User: An arginine on a target loop sits beside a largely hydrophobic patch on this nitrogen fixation protein from Alphaproteobacteria. I want to follow mutations in a 75-residue minibinder directed at that site.

The target sequence is: MSNQKTCPSTTGDTATAEIIGVIGTDGLVRNIPTPIPLTDEMRESVGPRPERIFRLAGPCMEGRCANWQNKACALIDRMREQAERLQLATDAADKLPRCAIRPTCVWWRQRGPEACQICPQVAYNPS

The starting binder is: QLSKKEKKYIKKRYKILNKIIKILDASEDFDKKEVKRLVKEFMSLVREHYSPMARLFLRILKAYLKEYGLKPFLQ

Here is the predicted structure of the unmutated complex.
């Protein structure tokens, strides 16, 4: 329990999900300074897919997650590859965006600052 | 199920919140007058139709304004 890693890209199906960012109309995630628990009242008001407007964080499920490959979360690597393929701009490497969950974030642990520069683009959902 | 009125207010507040956040994140020399105007518009919508989603968006806005030293704009 004390070793729980945090997934920065969970869904509203995660009971303990917390809001850590807002997805802008430009498709980019902008993190809020402090996590806000996603309550049942909010879930009823926002509708079935809160992850379409908020970046949600929750426990990393590791091997129980479909994105877990080779003892690591593969999602951040696929999103890095996609960003390169689409020639999407990233912020300068010398300034980290704010993040309320960085110390336990599984992407931070895997990639450090590189993950944080890609992270705002990961929440894009063409659905 | 959300009412048509509630959906309308959620969209309006979400759009204004995103404009404020984008201005604040774009540069350190942001247009404080435009941010103040947008905050006033946001607060007017909260007063017109208070709801759990209005409270959530306001909580997010307060956190951003505090980080930038702009909490007085809420008054």

How do they meet?

Model: All structures and binding effects here are inferred by computation, not observed. The binder's third helix lies across the patch, which includes target Ile36, Met42 and Phe54, and reaches your arginine, Arg98. Its first helix runs by target Val22, Ile23 and Arg30.

User: Would the binder with proline 52 to valine be preferred over the starting design?

Model: Yes, it is predicted to bind better. On the third helix, Pro52 touches only target Glu41, while valine also reaches Met42 and Ser45. The branched side chain probably covers more of that target helix. This becomes the best design so far.

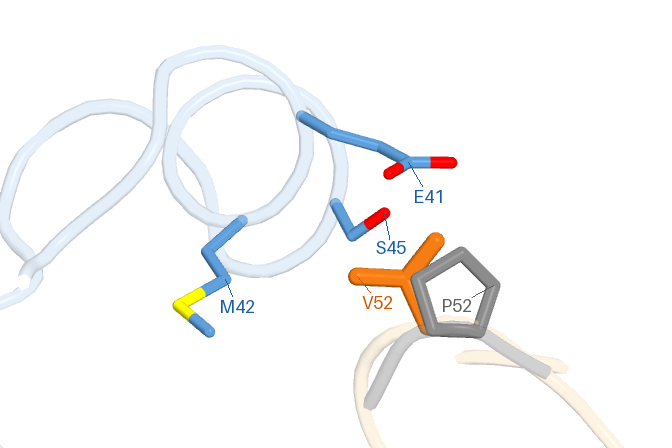
Proline 52 to valine beside target Glu41, Met42 and Ser45, with the old side chain gray, the new one orange and target residues blue. Dashes in these pictures mark polar contacts in a single prediction; the discussion ignores those that don't recur across predictions.

User: Is tyrosine 64 to aspartate a gain, a loss or neutral?

Model: A large predicted loss. This third-helix tyrosine hydrogen-bonds to target Arg98 and the Asn31 backbone, and rests against Ile32, Pro33 and Arg98. Aspartate offers only a salt bridge to Arg98, apparently too little to replace the lost packing. Tyr64 stays.

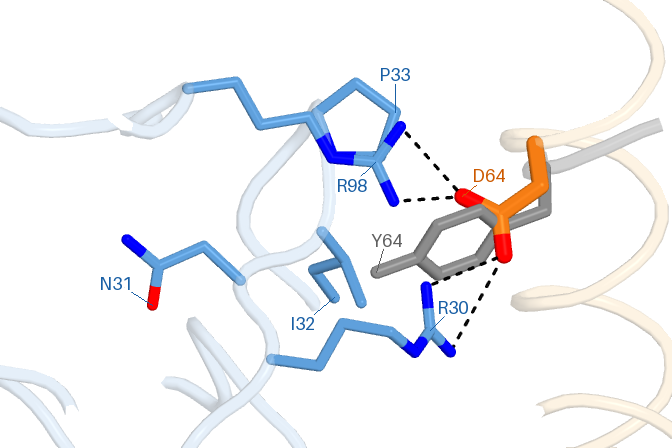
Tyrosine 64 to aspartate with target Arg30, Asn31, Ile32, Pro33 and Arg98.

User: What outcome is expected for asparagine 18 to methionine?

Model: Binding is likely impaired. From the first helix, Asn18 only grazes the target between Val22 and Thr25. Methionine settles against Val22 and Gly24, and binder Tyr14 gains a hydrogen bond to the target Thr25 backbone. These added contacts do not explain the decline, and the mutation is dropped.

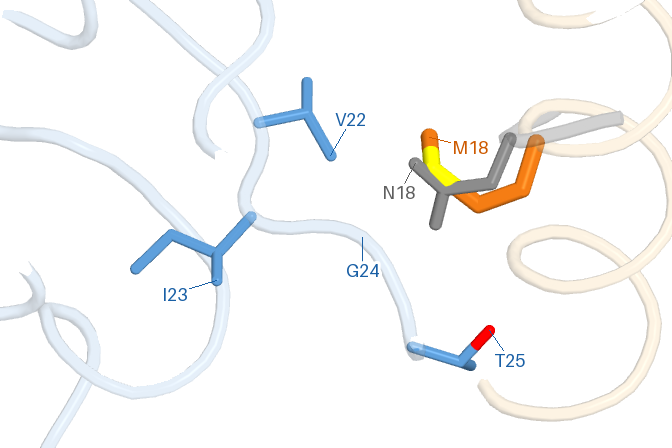
Asparagine 18 to methionine near target Val22, Ile23, Gly24 and Thr25.

User: What is the net effect of tyrosine 68 to lysine?

Model: A net gain in predicted binding. That is surprising, because a hydrogen bond from the third helix to target Arg98 gives way to a positive charge close to that arginine. Binder Lys22 newly touches target Arg30, but the contacts offer no clear explanation. Lys68 joins Val52 in the best design so far.

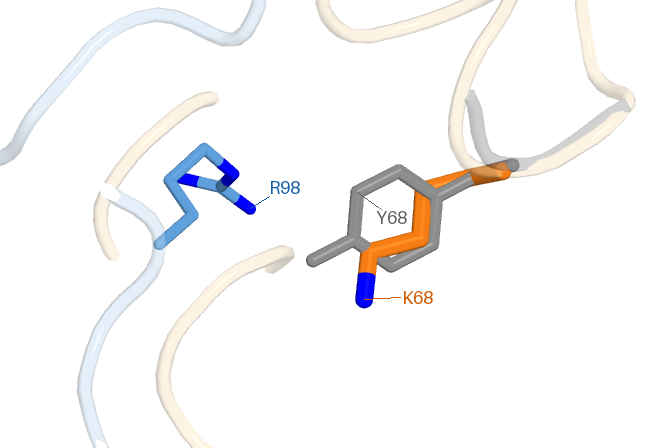
Tyrosine 68 to lysine next to target Arg98.

User: Would arginine 59 to isoleucine be preferred over that design?

Model: No, the best design so far is predicted to bind better. Either side chain leans from the third helix onto target Ile36, and the variant brings binder Ile60 against it too. Arginine's length or charge may suit this spot, though the contacts do not show why.

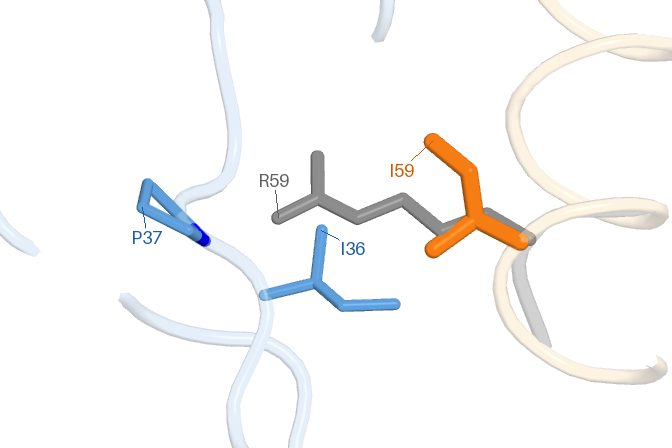
Arginine 59 to isoleucine by target Ile36 and Pro37.

User: How would you label leucine 2 to methionine, leucine 56 to glutamate and glutamate 67 to alanine together?

Model: A large computed loss, with no reliable placement of the binder. Beforehand, Leu2 in the N-terminal loop touches target Ser45 and Val46. On the third helix, Leu56 nestles among target Ile19, Ile36, Met42 and Phe54, and Glu67 forms a salt bridge with Arg98. Putting charge in a hydrophobic patch and removing a salt bridge could both hurt, but this round cannot separate the mutations. None is kept.

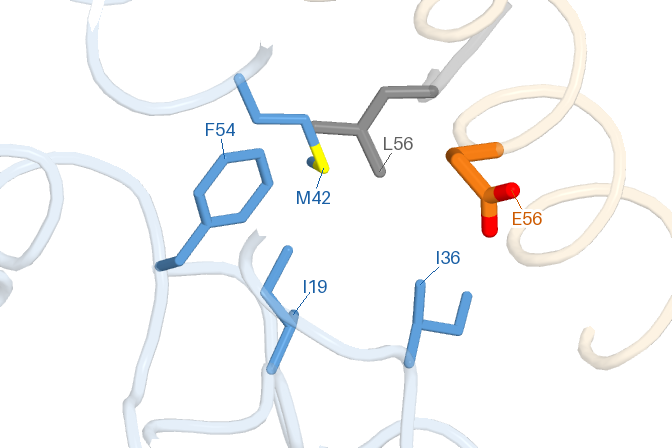
Leucine 56 to glutamate with target Ile19, Ile36, Met42 and Phe54.

User: What should I expect from glutamate 67 to lysine?

Model: Binding is likely much impaired. Glu67 lies against target Pro33 and Arg98 and pairs with the arginine's charge, whereas lysine merely brushes Pro33. Binder Asp25 also switches its salt bridge from target Arg98 to Arg30. Arg98 thus loses its acidic partners, a plausible cause, so Glu67 stays.

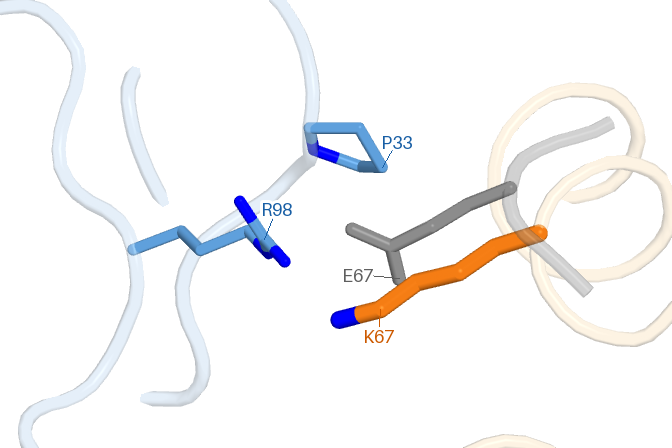
Glutamate 67 to lysine beside target Pro33 and Arg98.

User: What net effect does alanine 63 to serine have?

Model: No net effect is predicted. Both small side chains sit against target Pro33 from the third helix, and the hydroxyl seems to be tolerated without adding anything. The best design so far is unchanged.

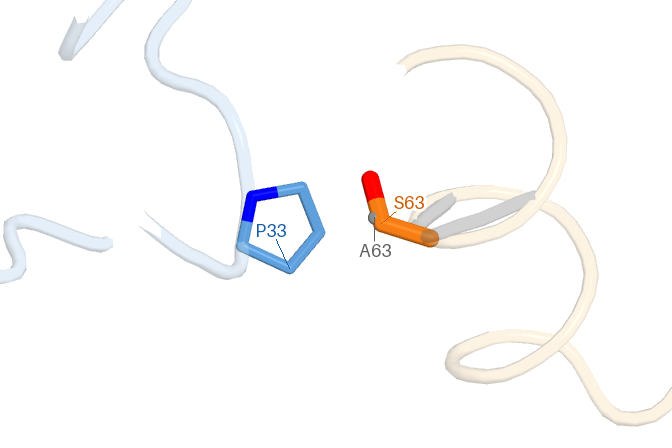
Alanine 63 to serine against target Pro33.

User: Would glutamate 67 to aspartate be preferred for engaging the target?

Model: No, the glutamate version is modelled as the better binder. Aspartate keeps the salt bridge to target Arg98 and the Pro33 contact, but no longer lies along the arginine, and binder Tyr64 loses touch with Pro33. The loss is milder than with lysine, suggesting that both charge and reach matter.

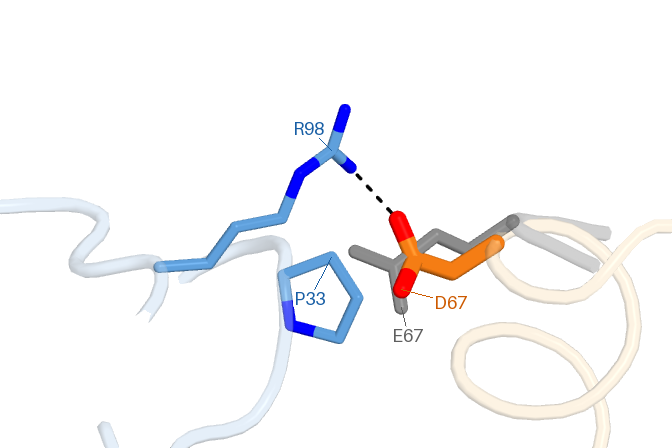
Glutamate 67 to aspartate beside target Pro33 and Arg98.

User: Gain, loss or neutral for tyrosine 64 to glutamate?

Model: Neutral, by prediction. Glutamate gives up the ring's contacts with target Asn31 and Ile32, but forms a salt bridge with Arg98 and still touches Pro33, while binder Ile60 picks up Ile32. Aspartate here misses Pro33, so reaching that proline may matter more than having a ring. The mutation is not adopted.

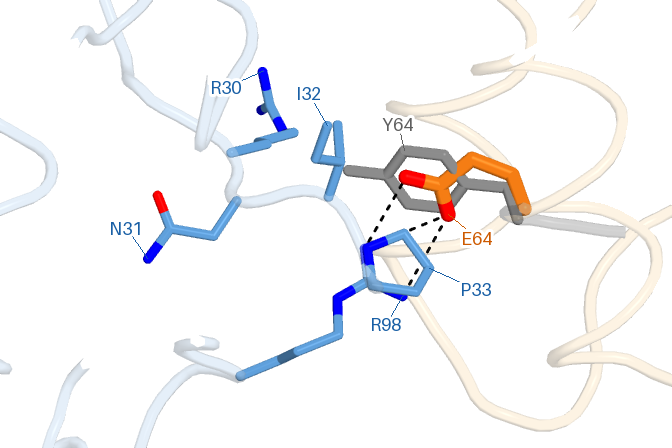
Tyrosine 64 to glutamate with target Arg30, Asn31, Ile32, Pro33 and Arg98.

User: What is the expected outcome of leucine 17 to valine, alanine 63 to serine and tyrosine 64 to isoleucine together?

Model: Binding is likely improved. Position 17, on the first helix, has no lasting target contact either way. Ser63 and Ile64 both meet target Pro33, though the tyrosine's other contacts go. Binder Tyr14 gains packing against target Val22 and Ile23, and binder Lys22 forms a salt bridge with target Asp26. Serine alone is neutral in the earlier round, but no single mutation can be credited. All three enter the best design so far.

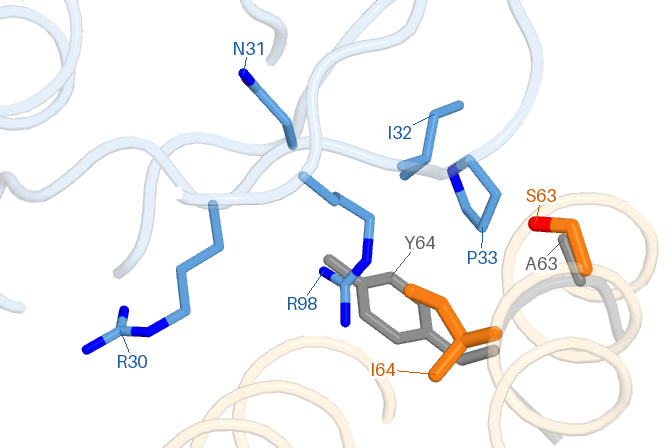
Tyrosine 64 to isoleucine and alanine 63 to serine with target Arg30, Asn31, Ile32, Pro33 and Arg98.

User: What is the net effect of isoleucine 21 to aspartate?

Model: A net loss in predicted binding. Ile21, on the first helix, rests against target Arg30, and aspartate instead forms salt bridges with Arg30 and Arg98. However, binder Tyr14 loses its hydrogen bond to the target Ile23 backbone and its packing against Ile23 and Thr25. The new charge pairs may come at the cost of how this helix sits. Ile21 stays.

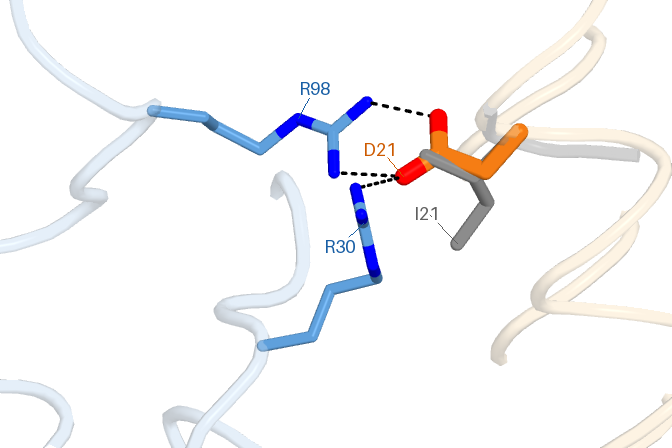
Isoleucine 21 to aspartate near target Arg30 and Arg98, with the old binder laid onto the new pose.

User: Would a variant with lysine 8 to arginine, asparagine 18 to leucine and isoleucine 21 to aspartate be preferred?

Model: No, the best design so far is expected to bind better. Within the first helix, position 8 makes no lasting contact, Leu18 turns a glancing approach into packing against target Val22, and Asp21 again pairs with Arg30 and Arg98. Binder Tyr14 loses target Ile23 and Ile53. This resembles Asp21 alone, with no rescue by the other mutations.

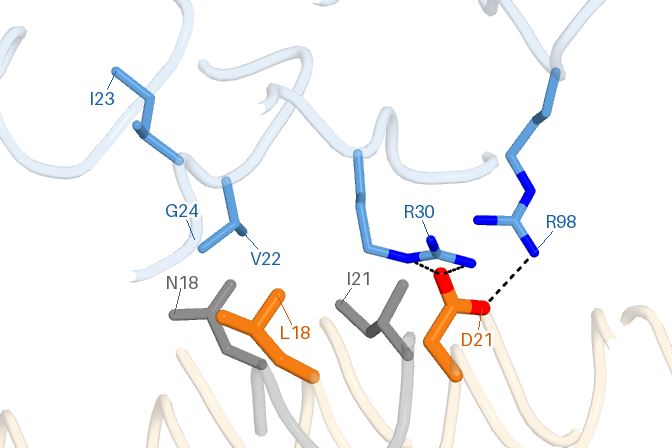
Asparagine 18 to leucine and isoleucine 21 to aspartate with target Val22, Ile23, Gly24, Arg30 and Arg98.

User: Which label fits glutamate 6 to leucine?

Model: Neutral in the predictions. Early in the first helix, Glu6 skims target Ser45, and leucine makes fuller contact. A small polar residue probably offers leucine little hydrophobic surface to bury. The mutation is left out.

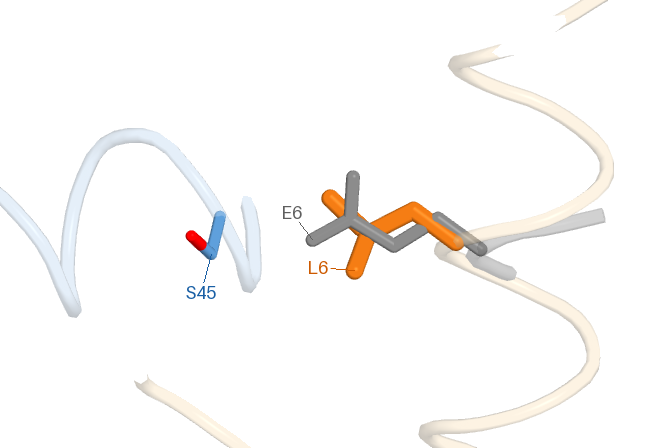
Glutamate 6 to leucine beside target Ser45.

User: What outcome is expected for leucine 56 to glutamate by itself?

Model: Binding is likely much impaired. Leucine fits among target Ile19, Ile36, Met42 and Phe54, while glutamate keeps only Met42. A carboxylate is costly to remove from water and finds no charged partner here. This mutation alone could explain much of the earlier combined loss, and Leu56 stays.

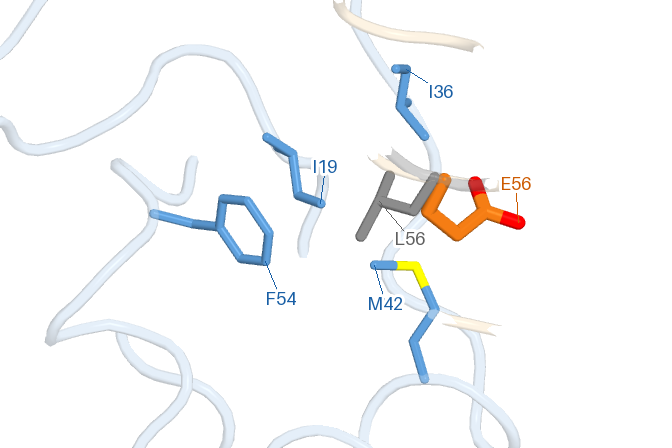
Leucine 56 to glutamate among target Ile19, Ile36, Met42 and Phe54.

User: What is the net effect of lysine 22 to histidine, aspartate 25 to glutamate and phenylalanine 57 to leucine?

Model: A large net loss is predicted. On the first helix, His22 hydrogen-bonds to target Arg30 but gives up lysine's salt bridge with Asp26, while Glu25 keeps the pairing with Arg98. On the third, Leu57 still touches target Phe54, without an aromatic ring. The missing salt bridge or ring could contribute, but neither is isolated. The set is discarded.

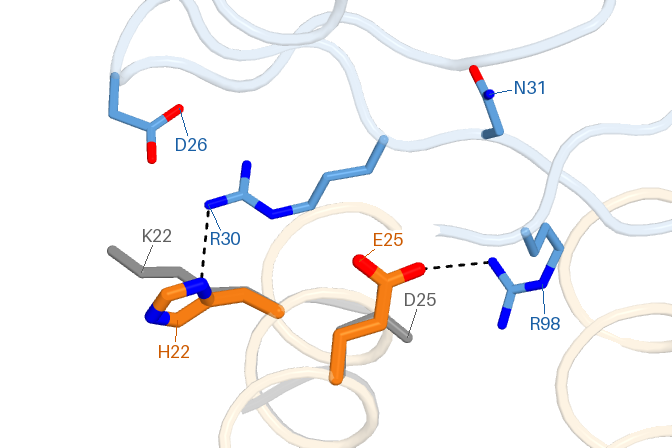
Lysine 22 to histidine and aspartate 25 to glutamate with target Asp26, Arg30, Asn31 and Arg98.

User: Would isoleucine 21 to aspartate, phenylalanine 57 to tyrosine and leucine 58 to alanine make a preferred variant?

Model: No, the best design so far is computed to bind better. The binder shifts on the target, with Asp21 pairing with Arg98 and position 57 moving from Phe54 to Val22. Position 58 has no lasting contact before or after. Binder Tyr14 again loses its hold on target Ile23, a recurring feature with Asp21, though the other mutations may contribute.

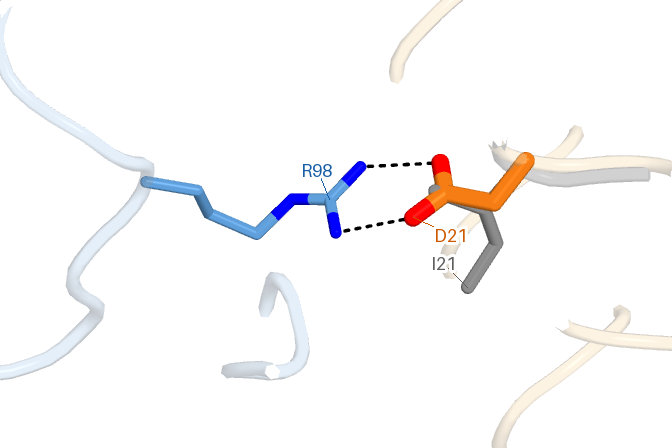
Isoleucine 21 to aspartate near target Arg98, with the old binder laid onto the new pose.

User: Is glutamate 48 to alanine a gain, a loss or neutral?

Model: It is predicted to be neutral. Position 48 lies on the second helix, and neither side chain engages the target consistently, which probably explains the indifference. Glu48 remains.

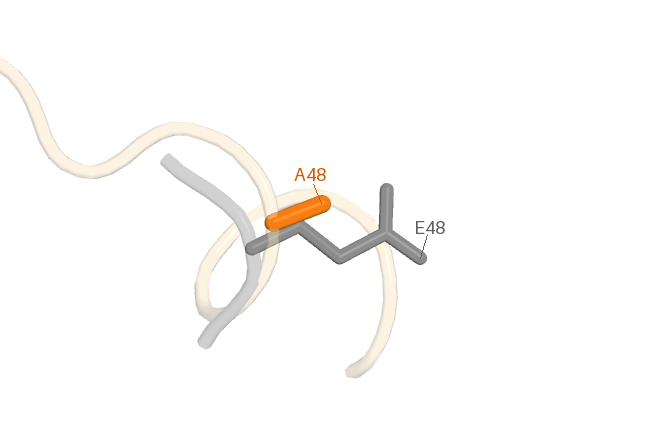
Glutamate 48 to alanine, with no target residue close enough to be drawn.

User: What should I expect from lysine 22 to arginine, isoleucine 60 to valine and glutamate 67 to aspartate?

Model: Binding is likely much impaired. Arg22 loses the salt bridge with target Asp26 and only grazes Arg30. On the third helix, Val60 scarcely reaches target Val22 and Ile32, which isoleucine contacts well. Asp67 keeps its charge pair with Arg98 but not the packing. It is unfavorable alone in an earlier round, and the other mutations may deepen the loss. None is kept.

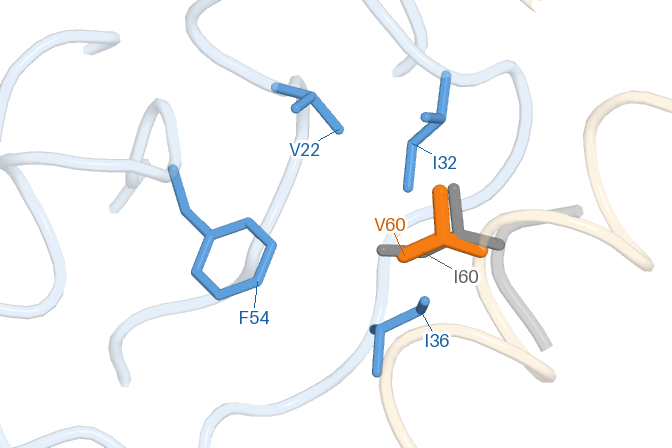
Isoleucine 60 to valine with target Val22, Ile32, Ile36 and Phe54.

User: Which design is best overall?

Model: The one carrying leucine 17 to valine, proline 52 to valine, alanine 63 to serine, tyrosine 64 to isoleucine and tyrosine 68 to lysine. It is predicted to bind far better than the start, with a confidently modelled interface.

Its sequence is: QLSKKEKKYIKKRYKIVNKIIKILDASEDFDKKEVKRLVKEFMSLVREHYSVMARLFLRILKSILKEKGLKPFLQ

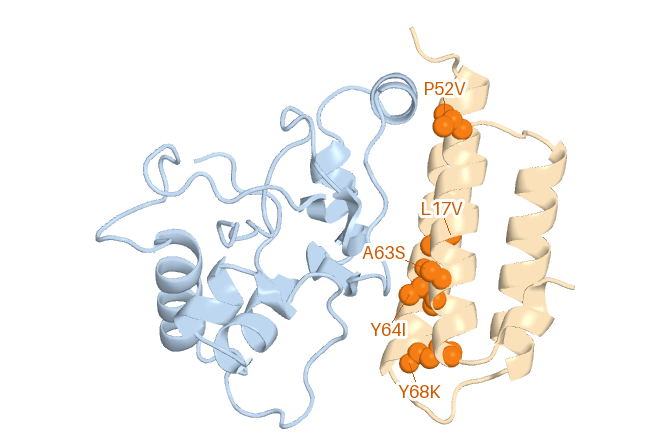
The whole final complex, with the target pale blue, the binder pale orange and side chains that differ from the start as orange spheres.

User: So what does this target want from a binder?

Model: The predictions favor a hydrophobic third-helix face, with Leu56 among target Ile19, Ile36, Met42 and Phe54. Binder Met53, Phe57 and Ile60 surround it, though none is tested alone. Valine is favored over proline at binder position 52, and arginine over isoleucine at 59.

Near target Arg98, they favor glutamate's charge and length at binder position 67, and lysine over tyrosine at 68 for unclear reasons. Position 64 seems to need a side chain that reaches target Pro33, while 63 accepts alanine or serine. On the first helix, the best design has Ile21 against target Arg30, Tyr14 bonded to the Ile23 backbone, and Lys22 and Asp25 paired with target Asp26 and Arg98, respectively.

They disfavor glutamate at binder position 56, lysine or aspartate at 67, aspartate at 21 or 64, and methionine at 18. An extra salt bridge does not reliably improve predicted binding when it displaces existing packing.